The starting design was an antibody Fv directed at holo-[acyl-carrier-protein] synthase from Canibacter, and it could not be placed on that target with any confidence. All structures and outcomes described here are computed predictions, and none has been checked by experiment.

Target: MIYGIGCDVVDIDRFAAKLAAHPGLLPRLFTPAEQQLPARSLAARFAAKEAVIKALGGSTIKNQNDSYDLSWHDLEVLPTQGQRPQFTATAGLRRALQLSAVAKLHLSLSHDGNIAQAYVVAERSEEGQ

Starting design: VH: EVQLQQSGADLVKPGASVKLSCTASGFDLGEYDIHWVKQRPEQGLEWIGRIFLVFDDTKYDPKFQGKATITTDTSSNTAYLQLSSLTSEDTAVYYCASEGFRIDHYMAYWGQGTSVTVSS VL: DIQMTQSPASLSASVGETVTITCRASGNIFRSLAWYQQKQGKSPQLLVYSASNLADGVPSRFSGSGSGTQYSLKINSLQPEDFGSYYCQHASRNLSTFGGGTKLEIK

Backbone model:
């Protein structure tokens, strides 16, 4: 069952220009592993980070008593088997998913021309009925 | 050296608006979140909100929604706090603060504060 | 929203003593907690971030600890320059909440 859906679109050249103009943004937005990627891949990862925040309903994840704020580094996106990028099971992301009754995140990235795009589907835990 | 320089003290009347400034030197405000913090006389610290300049991503404490507006001018490396519909409850010192390079969400650098006095 | 309860509100101690200030969150904040020092008439200064990491230039007599909902700042062997107010903060990207503060007076 779907918990939420998010999408985001990033202009690759404009994003690259911001990273060049503000060198401190690279380590702020991206983990060391992500920083090794070229600018159009970084643009797609930023779109993915924005899309998952939308799919989860915000970057602050709460239950009755607990609250966790997702950081940019919690939302790491790296290649996996078969080269399809996925959200890494970081400690912060796992914590947020535990609080939210989200069982799984599905990610799709695409590029066309100067546009990077990400779609995220958050899948609800089966026990949450 | 990293420095946040705030505008000088203001004496203002109830119902007016005031706009405070915070200018950075020694670093680029576009790379950090800028926070605003209120401290009433003999009181504790209250977080007003923050802005991430490059993406114009602003968040406020709910009790300052509609009271405070945080804006920026990246060409002058300056952040602003506008306070509207001033009352005596707005009499306070207002600080700007920025996060450090690797210290997310924590206010590593602070301005000297700007005193605002609302008096009729 | 997370509420921060800081205690004590005020504290008197002599130079050389060890003091502990506590901060309790209304829910788990996963060590997203900072401590600030504010000397009278001055801006706050960051002492501790992420519950236990000392900020640059902070003397080793300061230490932070805690997890879950309970956090502490310990000051070993108080010095005259440690006089002032101390604030804990639950810090996050979208909401930041300060504790009520502790005024530390040194004889």
């Amino acid at each position: 069952m779907i918990y939420g859906i998010g999408c985001d679109v990033v202009d690759i050249d404009r994003f690259a220009a911001k990273l060049a103009a503000h060198p401190g943004l690279l380590p702020r937005l991206f983990t060391p592993a992500e920083q090794q990627l070229p600018a159009r891949s970084l643009a797609a990862r930023f779109a993915a980070k924005e899309a998952v925040i939308k799919a989860l309903g915000g970057s602050t994840i709460k239950n009755q008593n607990d609250s966790y704020d997702l950081s940019w580094h919690d939302l790491e996106v790296l290649p996996t088997q078969g080269q399809r990028p996925q959200f890494t099971a970081t400690a912060g992301l796992r914590r947020a998913l535990q609080l939210s009754a989200v069982a799984k995140l599905h990610l799709s990235l695409s590029h066309d021309g100067n546009i990077a795009q990400a779609y995220v589907v958050a899948e609800r835990s089966e026990e949450g009925q | 050296e990293v420095q946040l320089q705030q505008s000088g003290a203001d004496l203002v009347k109830p119902g007016a608006s005031v706009k405070l400034s915070c200018t950075a030197s020694g670093f680029d405000l576009g790379e950090y979140d800028i926070h605003w913090v209120k401290q009433r006389p003999e009181q504790g610290l209250e977080w007003i909100g923050r802005i991430f300049l490059v993406f114009d991503d602003t968040k406020y404490d709910p009790k300052f929604q509609g009271k405070a507006t945080i804006t920026t001018d990246t060409s002058s490396n300056t952040a602003y706090l506008q306070l509207s519909s001033l009352t005596s409850e707005d009499t306070a010192v207002y600080y700007c603060a920025s996060e450090g390079f690797r210290i997310d969400h924590y206010m590593a650098y602070w301005g000297q504060g700007t005193s605002v006095t609302v008096s009729s | 929203d997370i509420q921060m309860t800081q205690s004590p509100a005020s504290l008197s101690a002599s130079v050389g003593e060890t003091v502990t200030i506590t901060c309790r969150a209304s829910g788990n904040i996963f060590r997203s907690l900072a401590w600030y020092q504010q000397k009278q008439g001055k801006s706050p200064q960051l002492l501790v971030y992420s519950a236990s990491n000392l900020a640059d230039g902070v003397p080793s007599r300061f230490s932070g600890s805690g997890s879950g909902t309970q956090y502490s700042l310990k000051i070993n062997s108080l010095q005259p320059e440690d006089f002032g107010s101390y604030y804990c903060q639950h810090a996050s990207r979208n909401l930041s909440t300060f504790g009520g503060g502790t005024k530390l007076e040194i004889k």

Binder residues carry the prefix H: for the heavy chain or L: for the light chain, and unprefixed residues, such as H22 or L25, belong to the target. Numbering is sequential along each chain. Each variant was made from, and compared with, the best design so far, called the parent.

## Variant 1

H:F101I + L:F30Y was a poorer predicted binder than the starting design. It exchanged a ring in CDR-H3 for a branched aliphatic side chain and added a hydroxyl to a ring in CDR-L1. Neither design had a reliable pose, so contacts could not explain the result.

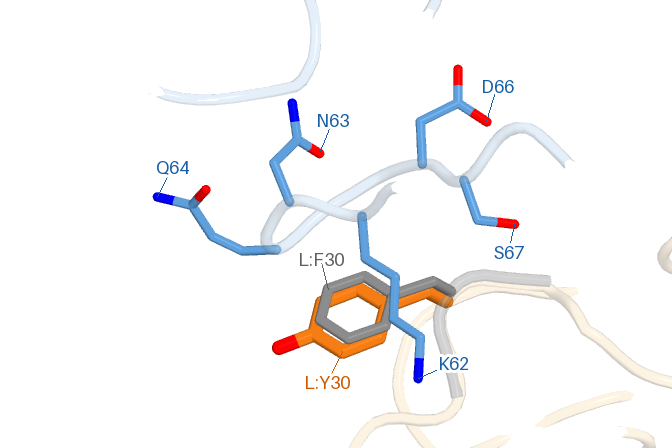
L:F30Y near target K62, D66 and S67, with the binders overlaid, the old side chain gray, the new one orange and target residues blue. These views use one predicted model apiece and draw its polar contacts as dashes; some don't hold up in repeat predictions, and the text doesn't count them.

## Variant 2

With H:R102Y + H:I103R + L:F30Y, predicted binding was reduced. The CDR-H3 changes moved a positive charge along by one residue and left an aromatic ring in its place. The binder's position remained uncertain.

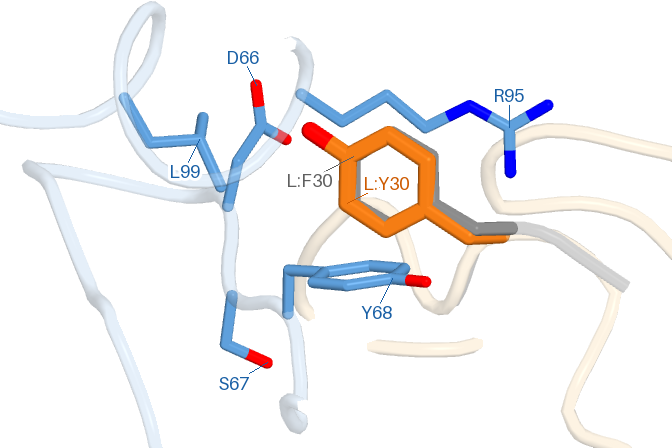
L:F30Y with target D66, S67, Y68, R95 and L99.

## Variant 3

L:G27K + L:R93K reduced predicted binding. Lysine replaced a flexible glycine in CDR-L1, while in CDR-L3 it kept arginine's charge without the flat guanidinium group. No dependable interface emerged in which to judge either change.

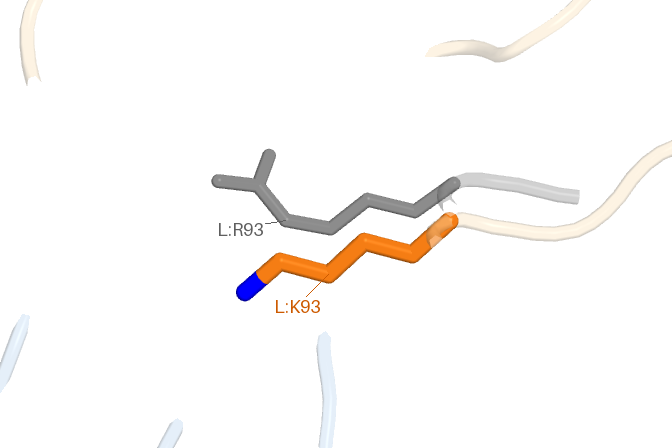
L:R93K with the binders overlaid and no target residue near enough to draw.

## Variant 4

L:N28F + L:N94G gave a poorer predicted binder. One polar amide became a bulky ring in CDR-L1, and another became glycine, which allows more backbone freedom, in CDR-L3. With the pose unresolved, the cause was unclear.

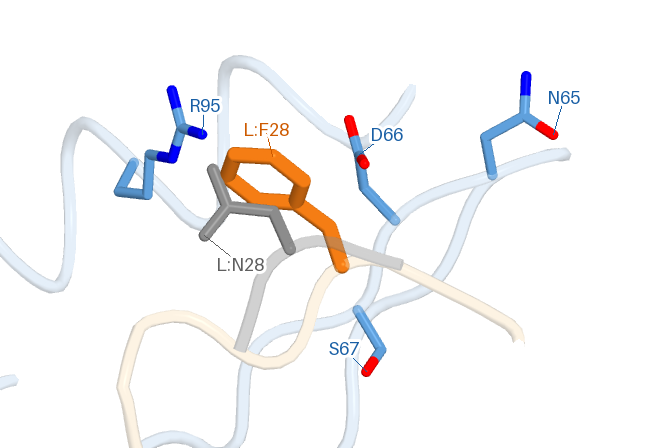
L:N28F with target N65, D66, S67 and R95.

## Variant 5

For H:D28Q + L:F30W, predicted binding was reduced. Removing a negative charge from CDR-H1 and enlarging the CDR-L1 ring left the binder without a well-defined place on the target.

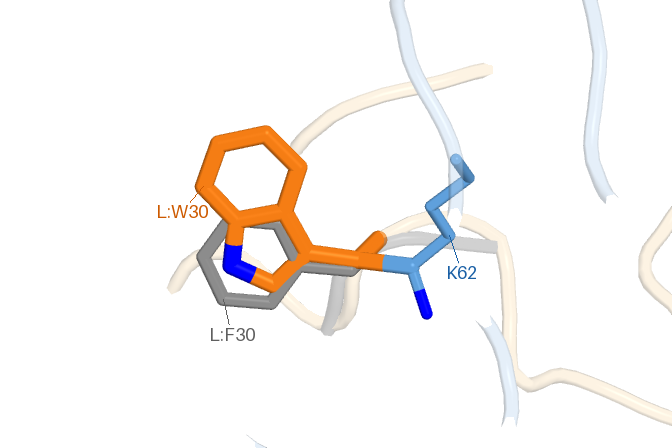
L:F30W near target K62, with the binders overlaid.

## Variant 6

The single change H:E31W made a poorer predicted binder. A large indole was thus less favorable than a flexible acid at this CDR-H1 position, although there were no trustworthy contacts to show why.

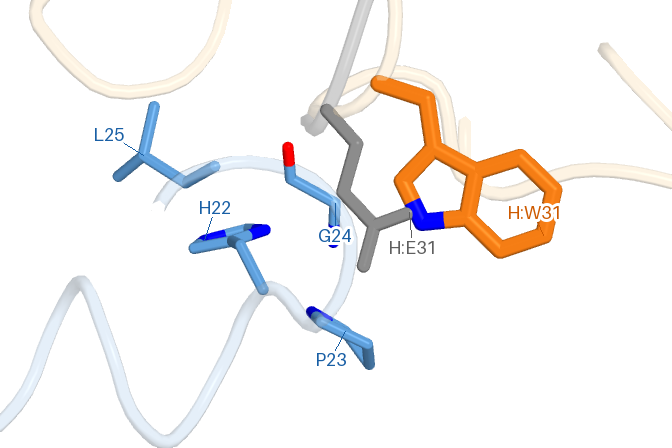
H:E31W with target H22, P23, G24 and L25.

## Variant 7

H:R102Y + L:F30Y + L:N94R reduced predicted binding. It removed a positive charge from CDR-H3 and added one to CDR-L3 without settling the pose. Every variant containing L:F30Y had fared worse, but always alongside other changes, so the hydroxyl could not be blamed. The starting design remained the parent.

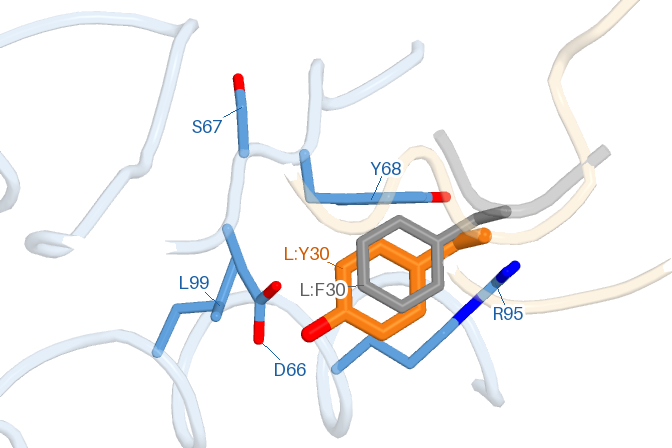
L:F30Y beside target D66, S67, Y68, R95 and L99.

## Variant 8

H:E99D + H:F101I + L:N94D was a better predicted binder and became the parent. The Fv now took a defined position. In CDR-H3, H:D99, one methylene shorter than the glutamate it replaced, formed a salt bridge with R28 on a target helix, while H:I101 made no consistent contact.

In CDR-L3, L:D94 hydrogen-bonded to S59 and T60. A carboxylate is a good acceptor for such hydroxyl-bearing residues, although this one also lay near the like charge of D69. The new acids plausibly anchored each chain to its own patch, but no change was tested alone.

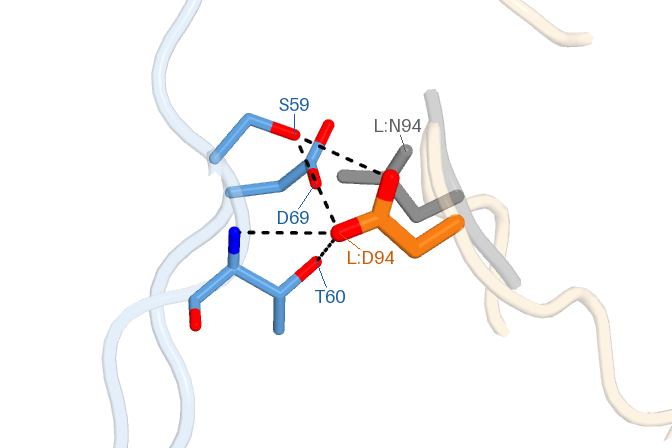
L:N94D with target S59, T60 and D69.

## Variant 9

With L:N28T + L:D94H, predicted binding was reduced, and the pose became uncertain again. In the parent, L:N28 had rested against D66 and used its backbone to hydrogen-bond with D66 and the backbone of S67. A β-branched threonine may have disturbed that geometry, or the bulkier histidine may have failed to replace the bonds from L:D94 to S59 and T60.

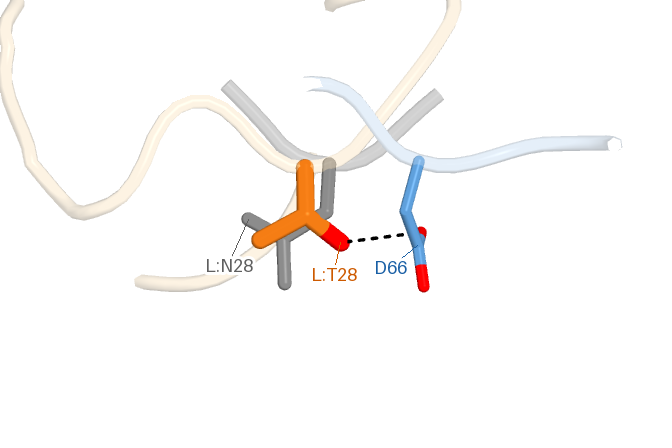
L:N28T beside target D66.

## Variant 10

H:R102K + L:N28S was a poorer predicted binder and could no longer be placed reliably. H:R102 had only grazed R28, whereas L:N28 had been closely engaged with D66 and S67. Loss of the asparagine was therefore a plausible cause, since even backbone hydrogen bonds depend on side chains that shape the loop. An effect of the lysine could not be excluded.

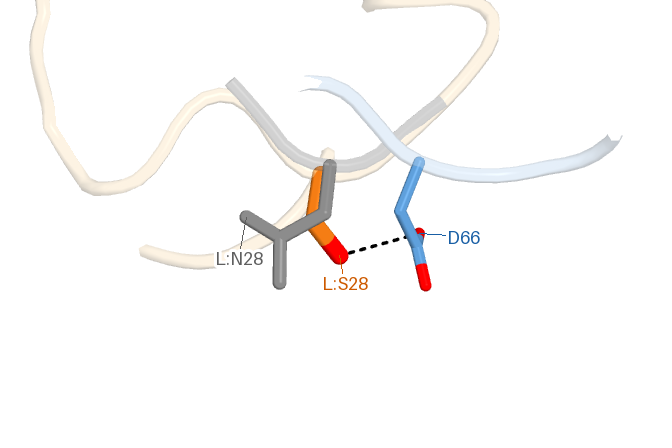
L:N28S beside target D66.

## Variant 11

H:D104P + H:M107L greatly improved predicted binding, and both changes were carried forward. Neither CDR-H3 residue had made a lasting target contact. Afterward H:P104 only brushed R28 and H:L107 still made none, so direct contacts did not explain the gain. Proline restricts the backbone and may have held the loop in a useful shape, although losing a charge or repacking around leucine could also have mattered.

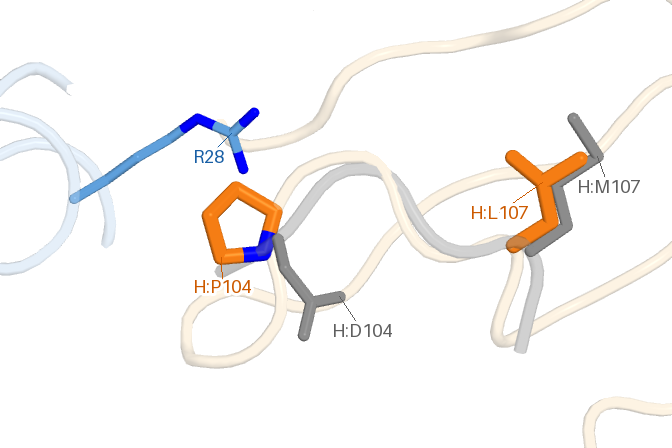
H:D104P + H:M107L with target R28.

## Variant 12

L:R93Y + L:D94N was a far poorer predicted binder, with no dependable pose. In the parent, L:R93 had lain against S59 and W72 and made a backbone hydrogen bond to D69. L:D94 had bonded to S59 and T60, including the T60 backbone. Restoring asparagine replaced a charged acceptor with a neutral amide, while tyrosine put a rigid ring in place of a flexible chain. Either could have disrupted this network.

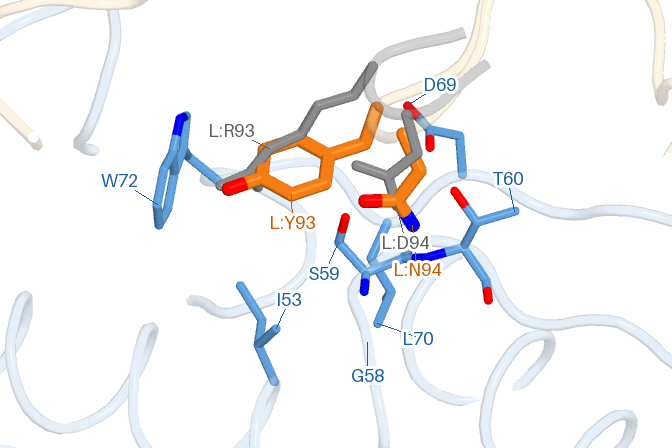
L:R93Y + L:D94N with the binders overlaid, among target residues including S59, T60, D69 and W72.

## Variant 13

With H:G30A + H:I103Q, predicted binding was improved, and this variant became the parent. H:G30 had only skimmed H22 and L25, whereas alanine packed against H22. Its methyl group may have filled a small gap beside CDR-H1. Position H:103 had no stable target contact with either side chain, but an indirect benefit from the polar glutamine remained possible. The gain came despite L:R93 now lying near the like charge of R28.

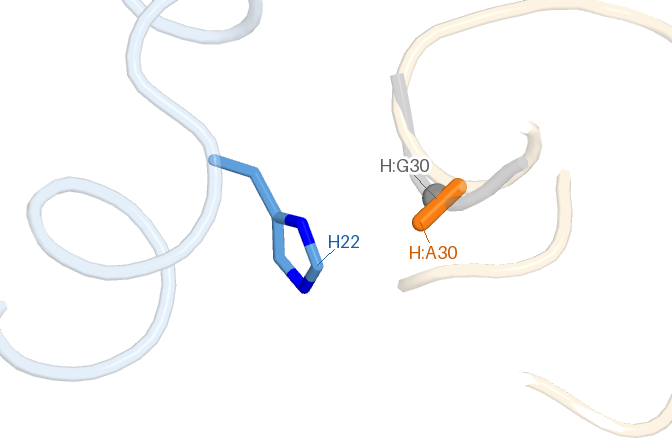
H:G30A beside target H22.

## Variant 14

H:D28L + H:A30I + H:F55L greatly reduced predicted binding. Leucine lost the hydrogen bond that H:D28 had made to H22, although H:I30 still packed on that histidine. In CDR-H2, H:F55 had sat against the hydrophobic cluster of F15, L29 and F46, and the smaller leucine no longer reached F15.

The unchanged H:E31 also lost its packing on G24 and its backbone hydrogen bond to R28, suggesting that CDR-H1 had shifted. L:R93 gained contact with W72 and was no longer close to R28, but this evidently did not compensate.

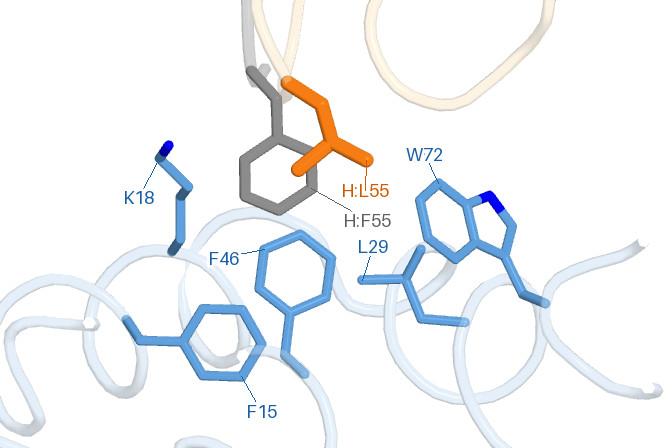
H:F55L with target F15, K18, L29, F46 and W72.

## Variant 15

H:G100E + H:H105N gave a better predicted binder, which became the parent. Glutamate made a glancing contact with R28 where glycine had made no steady one, and asparagine gave up the histidine's slight contact with the same arginine. The clearer difference was at the neighboring H:I101, which now packed against G24, P27 and R28. An extra acid near R28 may have been favorable, but it formed no salt bridge, and the gain may instead have come from reseating CDR-H3 on the helix.

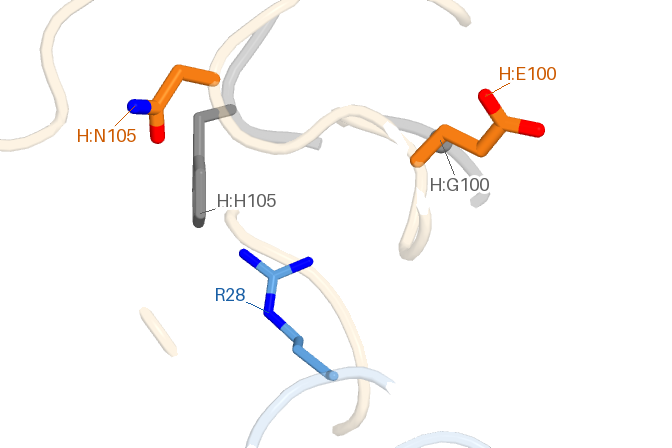
H:G100E + H:H105N with target R28.

## Variant 16

H:L53A improved predicted binding and was kept. Neither leucine nor alanine made a persistent target contact, so the interface offered no direct explanation, even though the change was isolated. A smaller side chain may have helped CDR-H2 present the neighboring H:F52, H:V54 and H:F55.

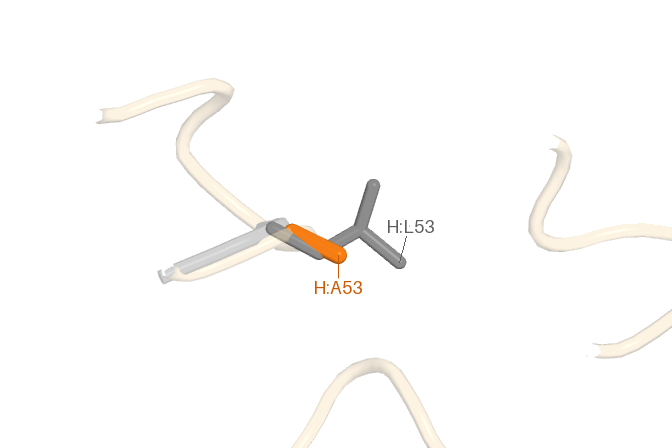
H:L53A, with no target residue near enough to draw.

## Variant 17

For H:D33E + H:F55S, predicted binding was greatly reduced. The longer acid at H:33 preserved the salt bridge with R28. By contrast, H:F55 had packed against F15, K18, L25, L29 and F46, and the small, polar serine merely grazed F46 and E50. H:V54 also lost contact with K18.

New contacts from H:F52 to W72, L:S92 to T60 and L:D94 to the S59 backbone did not make up the difference. Together with variant 14, this suggested that the hydrophobic patch needed a large ring, although H:F55 was never changed alone.

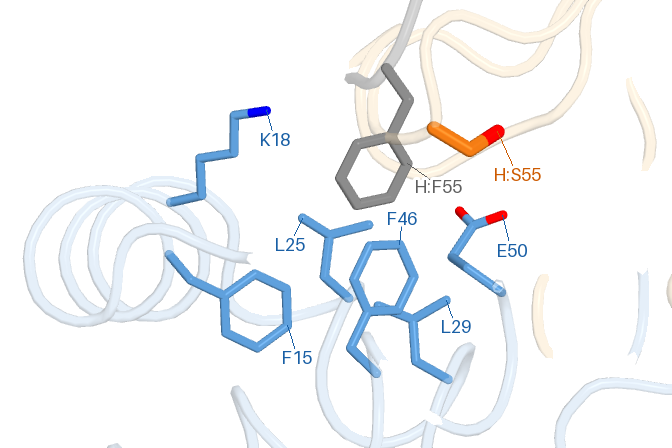
H:F55S with target F15, K18, L25, L29, F46 and E50.

## The final design

The best design was variant 16, a far better predicted binder than the start, with a confidently modelled interface. It carried H:G30A + H:L53A + H:E99D + H:G100E + H:F101I + H:I103Q + H:D104P + H:H105N + H:M107L + L:N94D.

Final design: VH: EVQLQQSGADLVKPGASVKLSCTASGFDLAEYDIHWVKQRPEQGLEWIGRIFAVFDDTKYDPKFQGKATITTDTSSNTAYLQLSSLTSEDTAVYYCASDEIRQPNYLAYWGQGTSVTVSS VL: DIQMTQSPASLSASVGETVTITCRASGNIFRSLAWYQQKQGKSPQLLVYSASNLADGVPSRFSGSGSGTQYSLKINSLQPEDFGSYYCQHASRDLSTFGGGTKLEIK

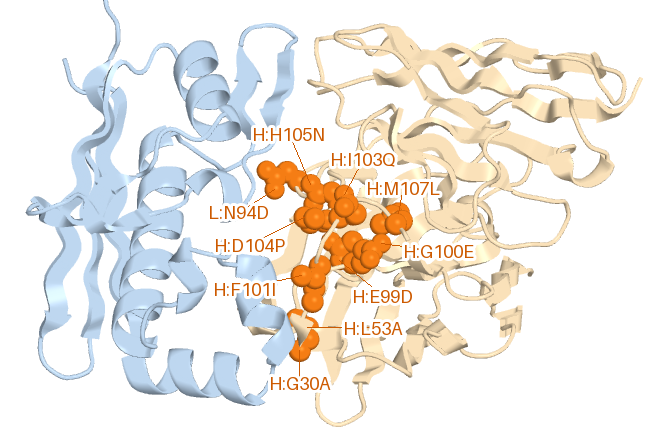
The whole final complex, with the target pale blue, the binder pale orange and side chains that differ from the start shown as orange spheres.

On the target's helices, the predictions favored a heavy chain that combined hydrophobic packing with complementary charge. The aromatic H:F55 covered the patch around F15, L29 and F46, supported by H:F52 and H:V54. The acids H:D33 and H:D99 paired with R28, and the aliphatic H:I101 packed alongside. Around H22, the favored arrangement was a hydrogen-bonding H:D28, a small H:A30, and H:E31 reaching the G24 backbone. Residues with little or no contact also seemed to matter, with alanine preferred at H:53 and the pair H:P104 and H:L107 in CDR-H3.

In the light chain, the predictions favored polar contacts with the target's strands and loops: L:N28 with D66 and S67, L:S92 and the L:R93 backbone with D69, and the acids L:D94 with S59 and T60 and L:D1 with K62. The ring of L:F30 added packing around Y68, R95 and L99.

The predictions argued against tryptophan at H:31 and, on the less direct evidence of combined changes, against shrinking H:F55, putting bulky hydrophobic residues at H:28 and H:30, or replacing L:N28, L:F30, L:R93 or L:D94.